Biochemist: The target is a FeoA domain protein from Thermoplasmata: MQSTTAASADRGIPISLAKAGECGTVVRITGDAGTRKFLTDLGFTVGAQVQAVTDVKGSKILAVRGSRIAVDSRMASKIYFRPE

The starting binder is a nanobody: QVQLVESGGGLVQAGGSLRLSCAASGRTLSILTVGWFRQAQGKEREFVATIILVDGSTYYTNSVKGRFTISRDDATNTVYLQMNSLKPEDTAIYYCAASPVFREDGPSQPGVYFYWGQGTQVTVSS

Computed backbone of the complex, before any changes:
Amino acid sequence: MQSTTAASADRGIPISLAKAGECGTVVRITGDAGTRKFLTDLGFTVGAQVQAVTDVKGSKILAVRGSRIAVDSRMASKIYFRPE
Amino acid sequence: QVQLVESGGGLVQAGGSLRLSCAASGRTLSILTVGWFRQAQGKEREFVATIILVDGSTYYTNSVKGRFTISRDDATNTVYLQMNSLKPEDTAIYYCAASPVFREDGPSQPGVYFYWGQGTQVTVSS
């Protein structure tokens, strides 16, 4: 029980799978170097507080660093967060 | 790995019109925002116009308002920039840009655009 649960908590889940209103902390950004830089420059840095505000037609509205950003679901799947 | 291909550039007399097209291919991610930027010789790339694909909202730099119209094909694969009443100062390389994100306070910022085309030359002669 412990090791699988602990490993999942450390890796987080893709924020594309978050339920509306769910808050958490960014733990990992995946993708190639260009994708990681793009998401990091938008404010998705390890340790950043993030909220999956709602879903809109294949996109998620994410709140990070005081801004709301609509993100396509496939791109959002590259942002891993640990729900609170 | 989205590829953007601009077309429709060329030489036109002042007062004339051109319509630029931006087609996306090889899509693995949905595009939420498409914009046009331009770069004149010796100047920095500047924002021209953007359209938010989910709701059709548009944004324009002041110098093109009333003259340029950004729009999309109902089939959703092509975005257009209709440029009317062209002036010599509109001469530039025009770049299509696209993003899988939208940030309401930043559509004029190049950093919110992830994919960029290679550009198409627009030359407006007097």

Where do they meet?

Structural biologist: The nanobody's CDR3 lies along a target strand running through A70, beside a helix carrying F38 and L42, while CDR1 reaches the target's D72 and R74. Numbering is sequential along each chain. All structures here are model-generated, and the binding effects are predicted from them, not measured.

Biochemist: Round one makes T28S and F102I in the binder. What do the original residues touch?

Structural biologist: T28, in CDR1, hydrogen-bonds through its backbone to target R74, and F102, in CDR3, pairs backbone to backbone with target A70. The variant scores far below the parent, the best design so far. No reliable binding pose emerges, and neither substitution can be blamed individually.

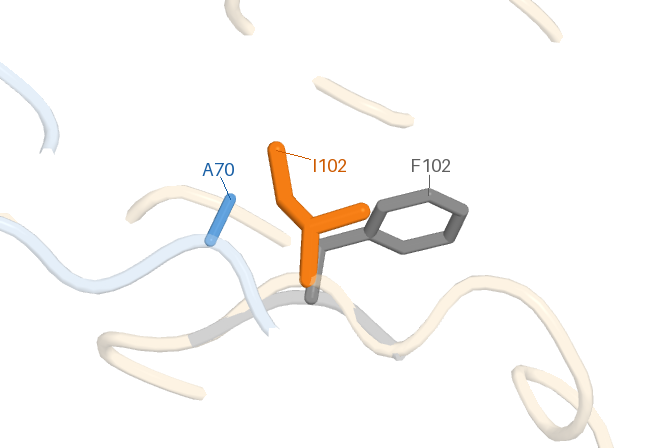
F102I near target A70, with the old side chain gray, the new one orange and target residues blue. These views use one predicted model apiece and draw its polar contacts as dashes; the text counts only contacts that most of the models share.

Biochemist: What about S30I with F102L?

Structural biologist: S30, in CDR1, hydrogen-bonds to and rests against target D72, while F102 pairs with A70. The predicted loss is large, with no trustworthy pose. Isoleucine cannot replace serine's hydroxyl, but the change at 102 could equally be responsible.

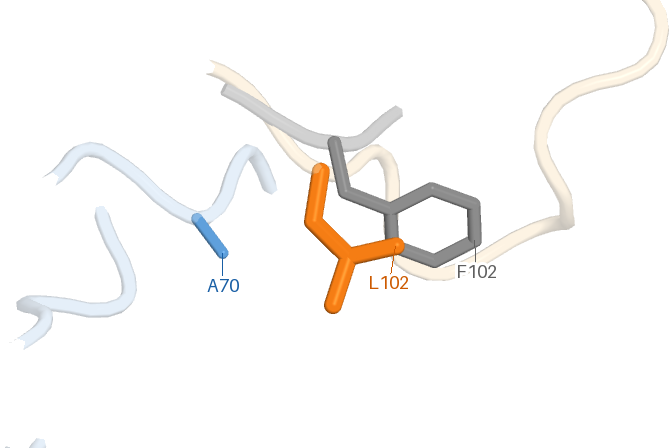
F102L beside target A70.

Biochemist: And L29V?

Structural biologist: L29, in CDR1, leans on target R74. The variant scores level with the parent, which stays. Valine makes no lasting target contact, while binder D105 gains a hydrogen bond to target S67. The leucine's contact seems dispensable.

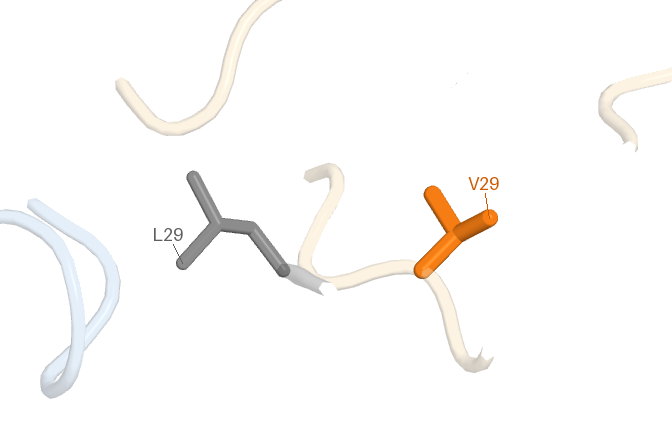
L29V, with the old binder laid onto the new pose and no target residue close enough to draw.

Biochemist: What does L32G do?

Structural biologist: L32, in CDR1, covers the target strand at A70, V71 and D72. Glycine is expected to reduce affinity sharply. The model finds no convincing pose, plausibly because a hydrophobic support is gone and the loop is more flexible.

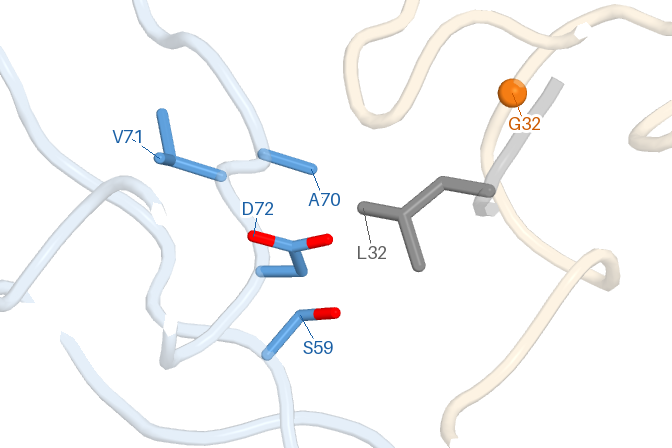
L32G with target S59, A70, V71 and D72.

Biochemist: How about F102G alone?

Structural biologist: F102 supplies that backbone hydrogen bond to target A70. The modelled interface deteriorates severely, leaving no dependable pose. Glycine could make the same bond, so I infer that the side chain helps hold CDR3 in shape.

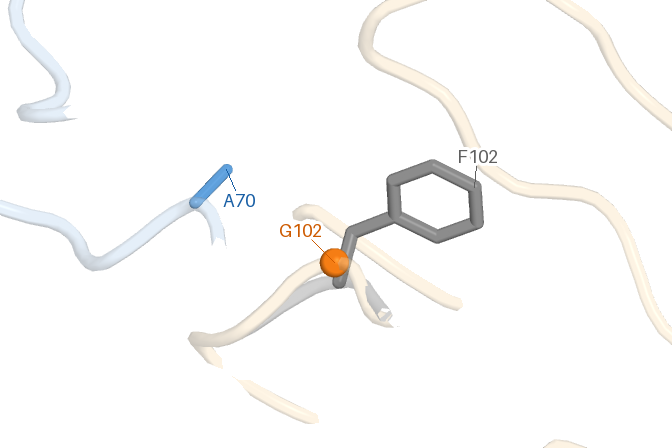
F102G next to target A70.

Biochemist: Back in CDR1, what about L29Y?

Structural biologist: Again the leucine against target R74 is replaced. Tyrosine scores far below the parent and has no credible pose. Since valine is tolerated, the trouble is probably fitting a bulky ring there.

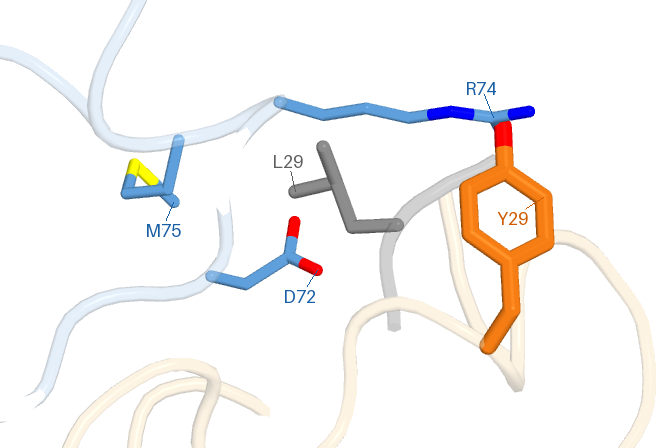
L29Y laid onto the parent's pose, with target D72, R74 and M75.

Biochemist: And L29P together with S30N?

Structural biologist: These residues touch target R74 and D72, respectively. The prediction is essentially unchanged, so the parent stays. Proline has no persistent target contact, but asparagine keeps both the packing and the hydrogen bond with D72, as suits a small polar donor. Binder E104 also gains a backbone pairing with target R68.

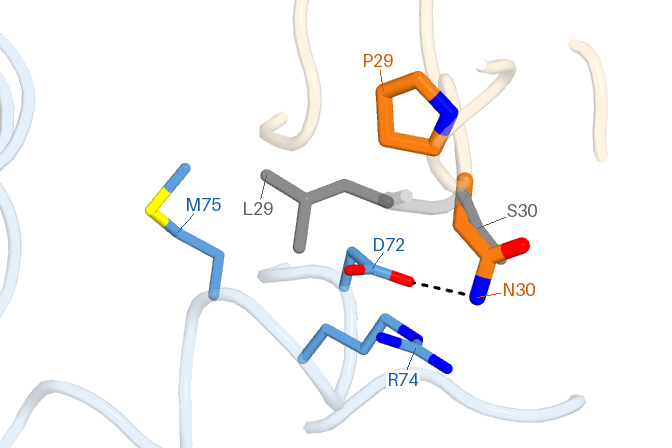
S30N and L29P near target D72, R74 and M75.

Biochemist: What happens with F114N?

Structural biologist: F114, in CDR3, lies on the target helix at G34, T35 and F38. Asparagine is expected to hurt badly, and the binder cannot be placed with confidence. A small polar amide is probably a poor cover for that largely nonpolar patch.

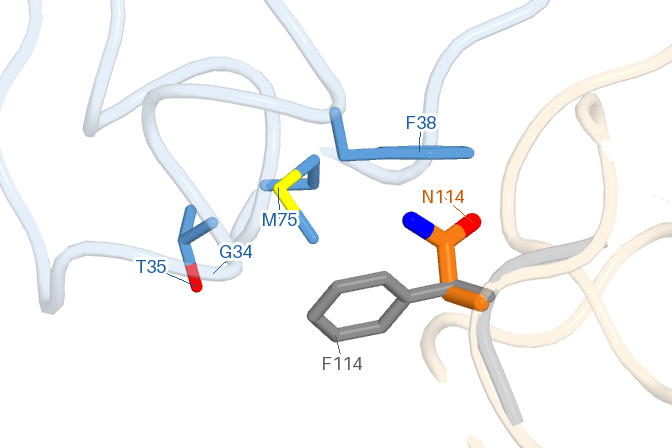
F114N laid onto the parent's pose, with target G34, T35, F38 and M75.

Biochemist: Take S30F with V101P.

Structural biologist: S30 bonds to target D72, and V101, in CDR3, nestles among target F38, L42 and V71. Together they bring a large predicted loss and no settled pose. Phenylalanine removes a hydrogen-bond donor, and proline could distort the backbone just before the A70 pairing. Either might be the cause.

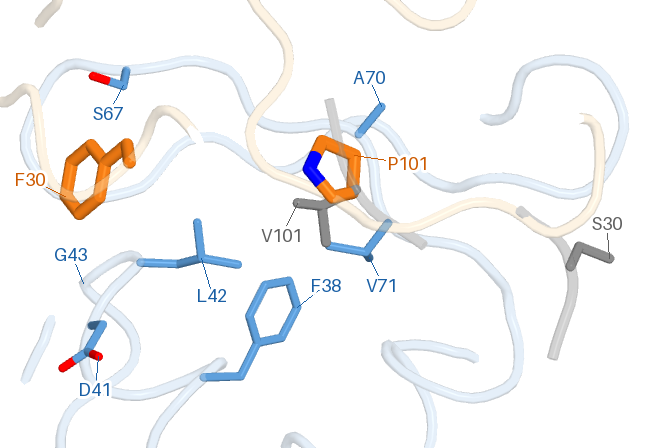
V101P and S30F, with target residues including F38, L42, A70 and V71.

Biochemist: What about S99W?

Structural biologist: S99, in CDR3, only grazes target F38. The variant scores far below the parent, without a reliable pose. Tryptophan may simply be too large for the space near the base of the loop.

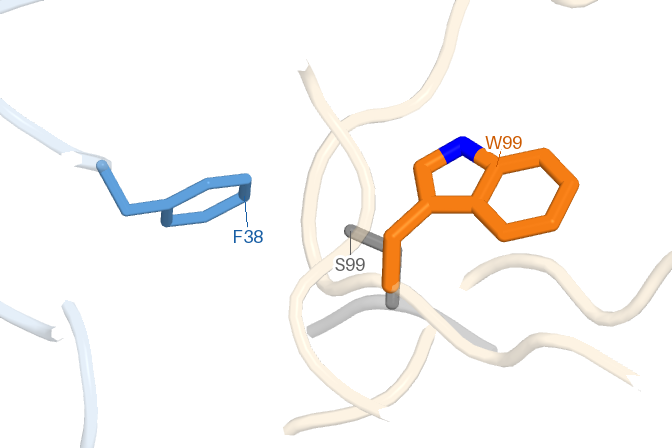
S99W laid onto the parent's pose, beside target F38.

Biochemist: And L29F with F114H?

Structural biologist: L29 meets target R74, and F114 covers the helix around target F38. The pair is expected to reduce affinity greatly, and the pose becomes uncertain. A ring at 29 recalls L29Y, while histidine makes 114 more polar, but this round cannot separate the effects.

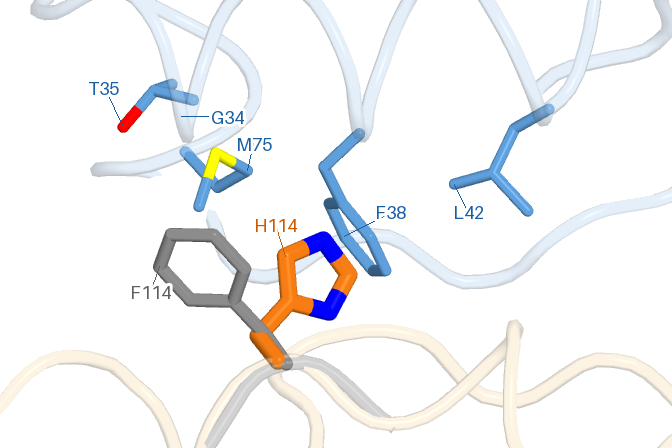
F114H laid onto the parent's pose, with target G34, T35, F38, L42 and M75.

Biochemist: How does F114Y fare?

Structural biologist: Phenylalanine there touches target G34, T35 and F38. Tyrosine gives a predicted loss, though a less drastic one. It keeps F38 but loses G34 and T35, while binder D105 gains a hydrogen bond to target S67. The added hydroxyl likely stops the ring from sitting snugly on the helix.

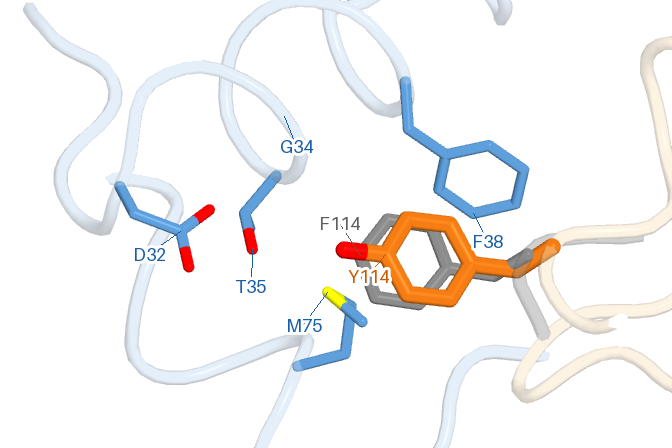
F114Y with target D32, G34, T35, F38 and M75.

Biochemist: What does S30E do?

Structural biologist: It replaces the serine bonded to target D72. The variant scores about the same as the parent, so the starting design still stands. Glutamate packs against D72, but trades the hydrogen bond for a nearby like charge. Binder R27 now touches target R74, another like-charge pairing, and binder E104 pairs with target R68's backbone. The added contacts may offset the repulsion, or the serine's bond may matter little.

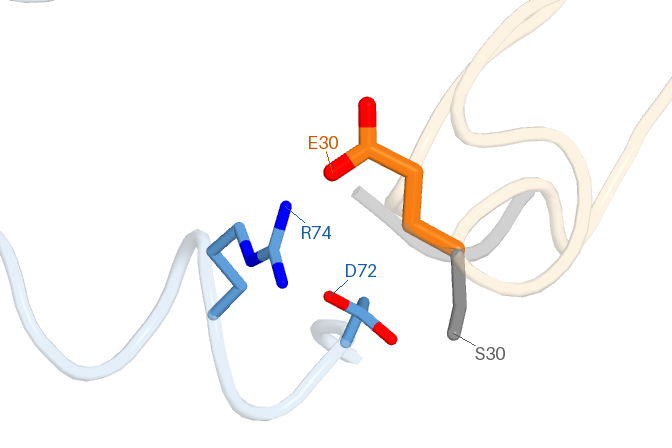
S30E near target D72 and R74.

Biochemist: And G111Y?

Structural biologist: G111, in CDR3, hardly reaches target F38. With tyrosine the modelled interface improves, and this becomes the parent. The ring lies against target D41 and L42, probably covering helix surface that glycine leaves bare. Binder R103 gains a hydrogen bond to target S67, and binder E104 packs and pairs with target R68. Binder L32 loses touch with target D72, as does binder F114 with target G34.

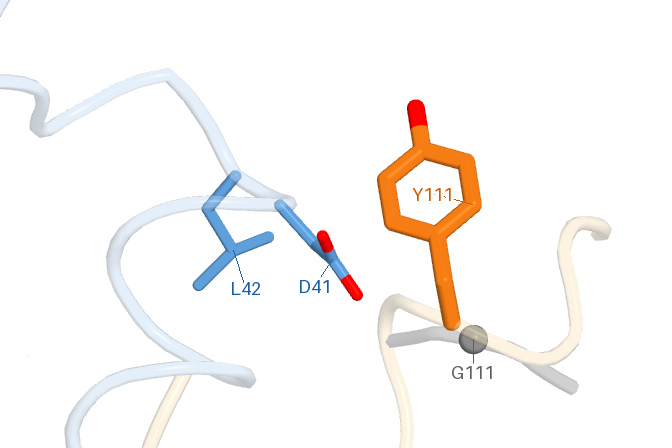
G111Y with target D41 and L42.

Biochemist: On that parent, what about P107Y?

Structural biologist: P107, in CDR3, has no sustained target contact. Tyrosine is expected to enhance affinity and is carried forward. It makes no sustained contact either, and binder E104 loses its hold on target R68, so the contacts do not explain the gain. A change in the loop's preferred shape is one possibility.

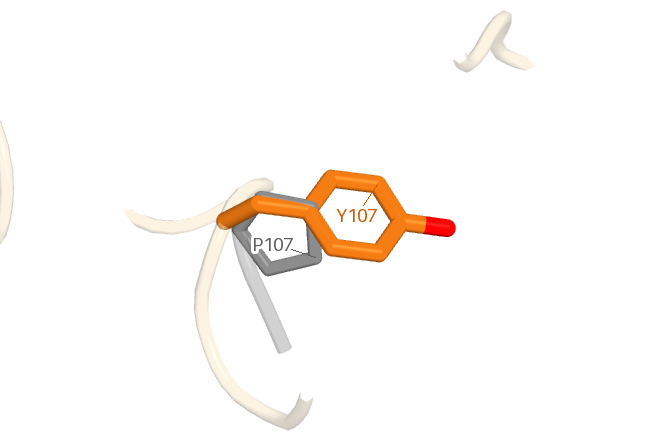
P107Y, with no target residue near enough to draw.

Biochemist: And the binder substitutions S57R and R103K?

Structural biologist: S57, in CDR2, has no regular target contact. R103, in CDR3, hydrogen-bonds to target S67 and packs against target I69. The pair scores above the parent and is kept. R57 still makes no regular contact, and K103 retains I69 but loses the S67 bond. The contacts leave this gain unexplained, and neither substitution can take sole credit.

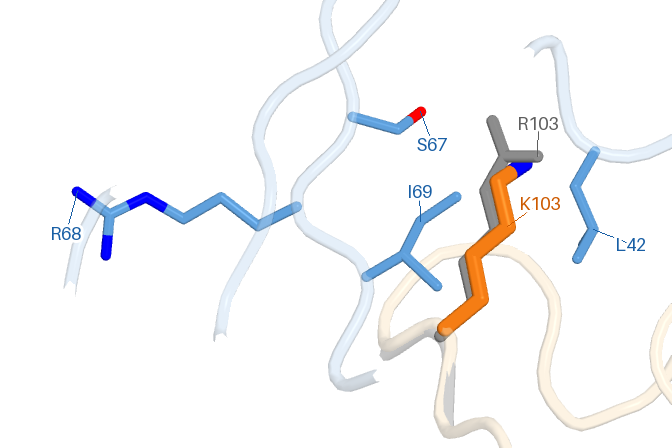
R103K with target L42, S67, R68 and I69.

Biochemist: Which design comes out best overall?

Structural biologist: The one carrying S57R, R103K, P107Y and G111Y. It scores far above the start, with a confidently modelled interface.

Its sequence is: QVQLVESGGGLVQAGGSLRLSCAASGRTLSILTVGWFRQAQGKEREFVATIILVDGRTYYTNSVKGRFTISRDDATNTVYLQMNSLKPEDTAIYYCAASPVFKEDGYSQPYVYFYWGQGTQVTVSS

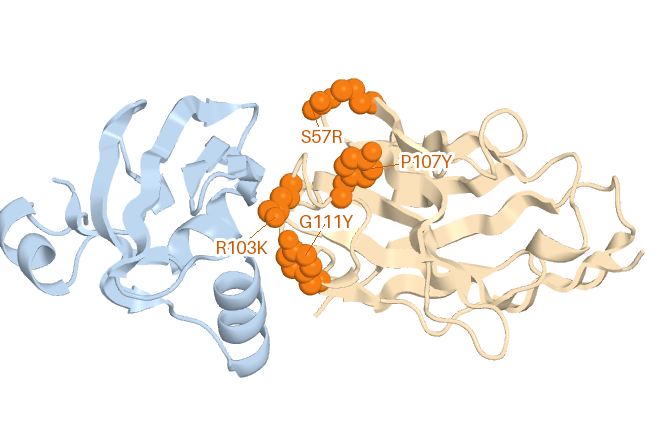
The final complex, with the target pale blue, the binder pale orange and side chains that differ from the start as orange spheres.

Biochemist: So what does this target want from a binder?

Structural biologist: The predictions favor a CDR3 that pairs with the target strand and covers the neighboring nonpolar helix surface. Binder P100 and F102 make backbone bonds to target D72 and A70, while binder V101 packs among target F38, L42, I69 and V71. Around that core, the favored binder side chains are leucine at 32, phenylalanine at 102 and 114, and tyrosine at 111, against target D41 and L42. Tyrosine at 107 and the R57 and K103 pair are also favored, for unclear reasons.

Binder position 29 tolerates smaller nonpolar residues, and 30 accepts serine, asparagine or even glutamate. The predictions argue against glycine at 32 or 102, bulky rings at 29 or 99, and added polarity at 114.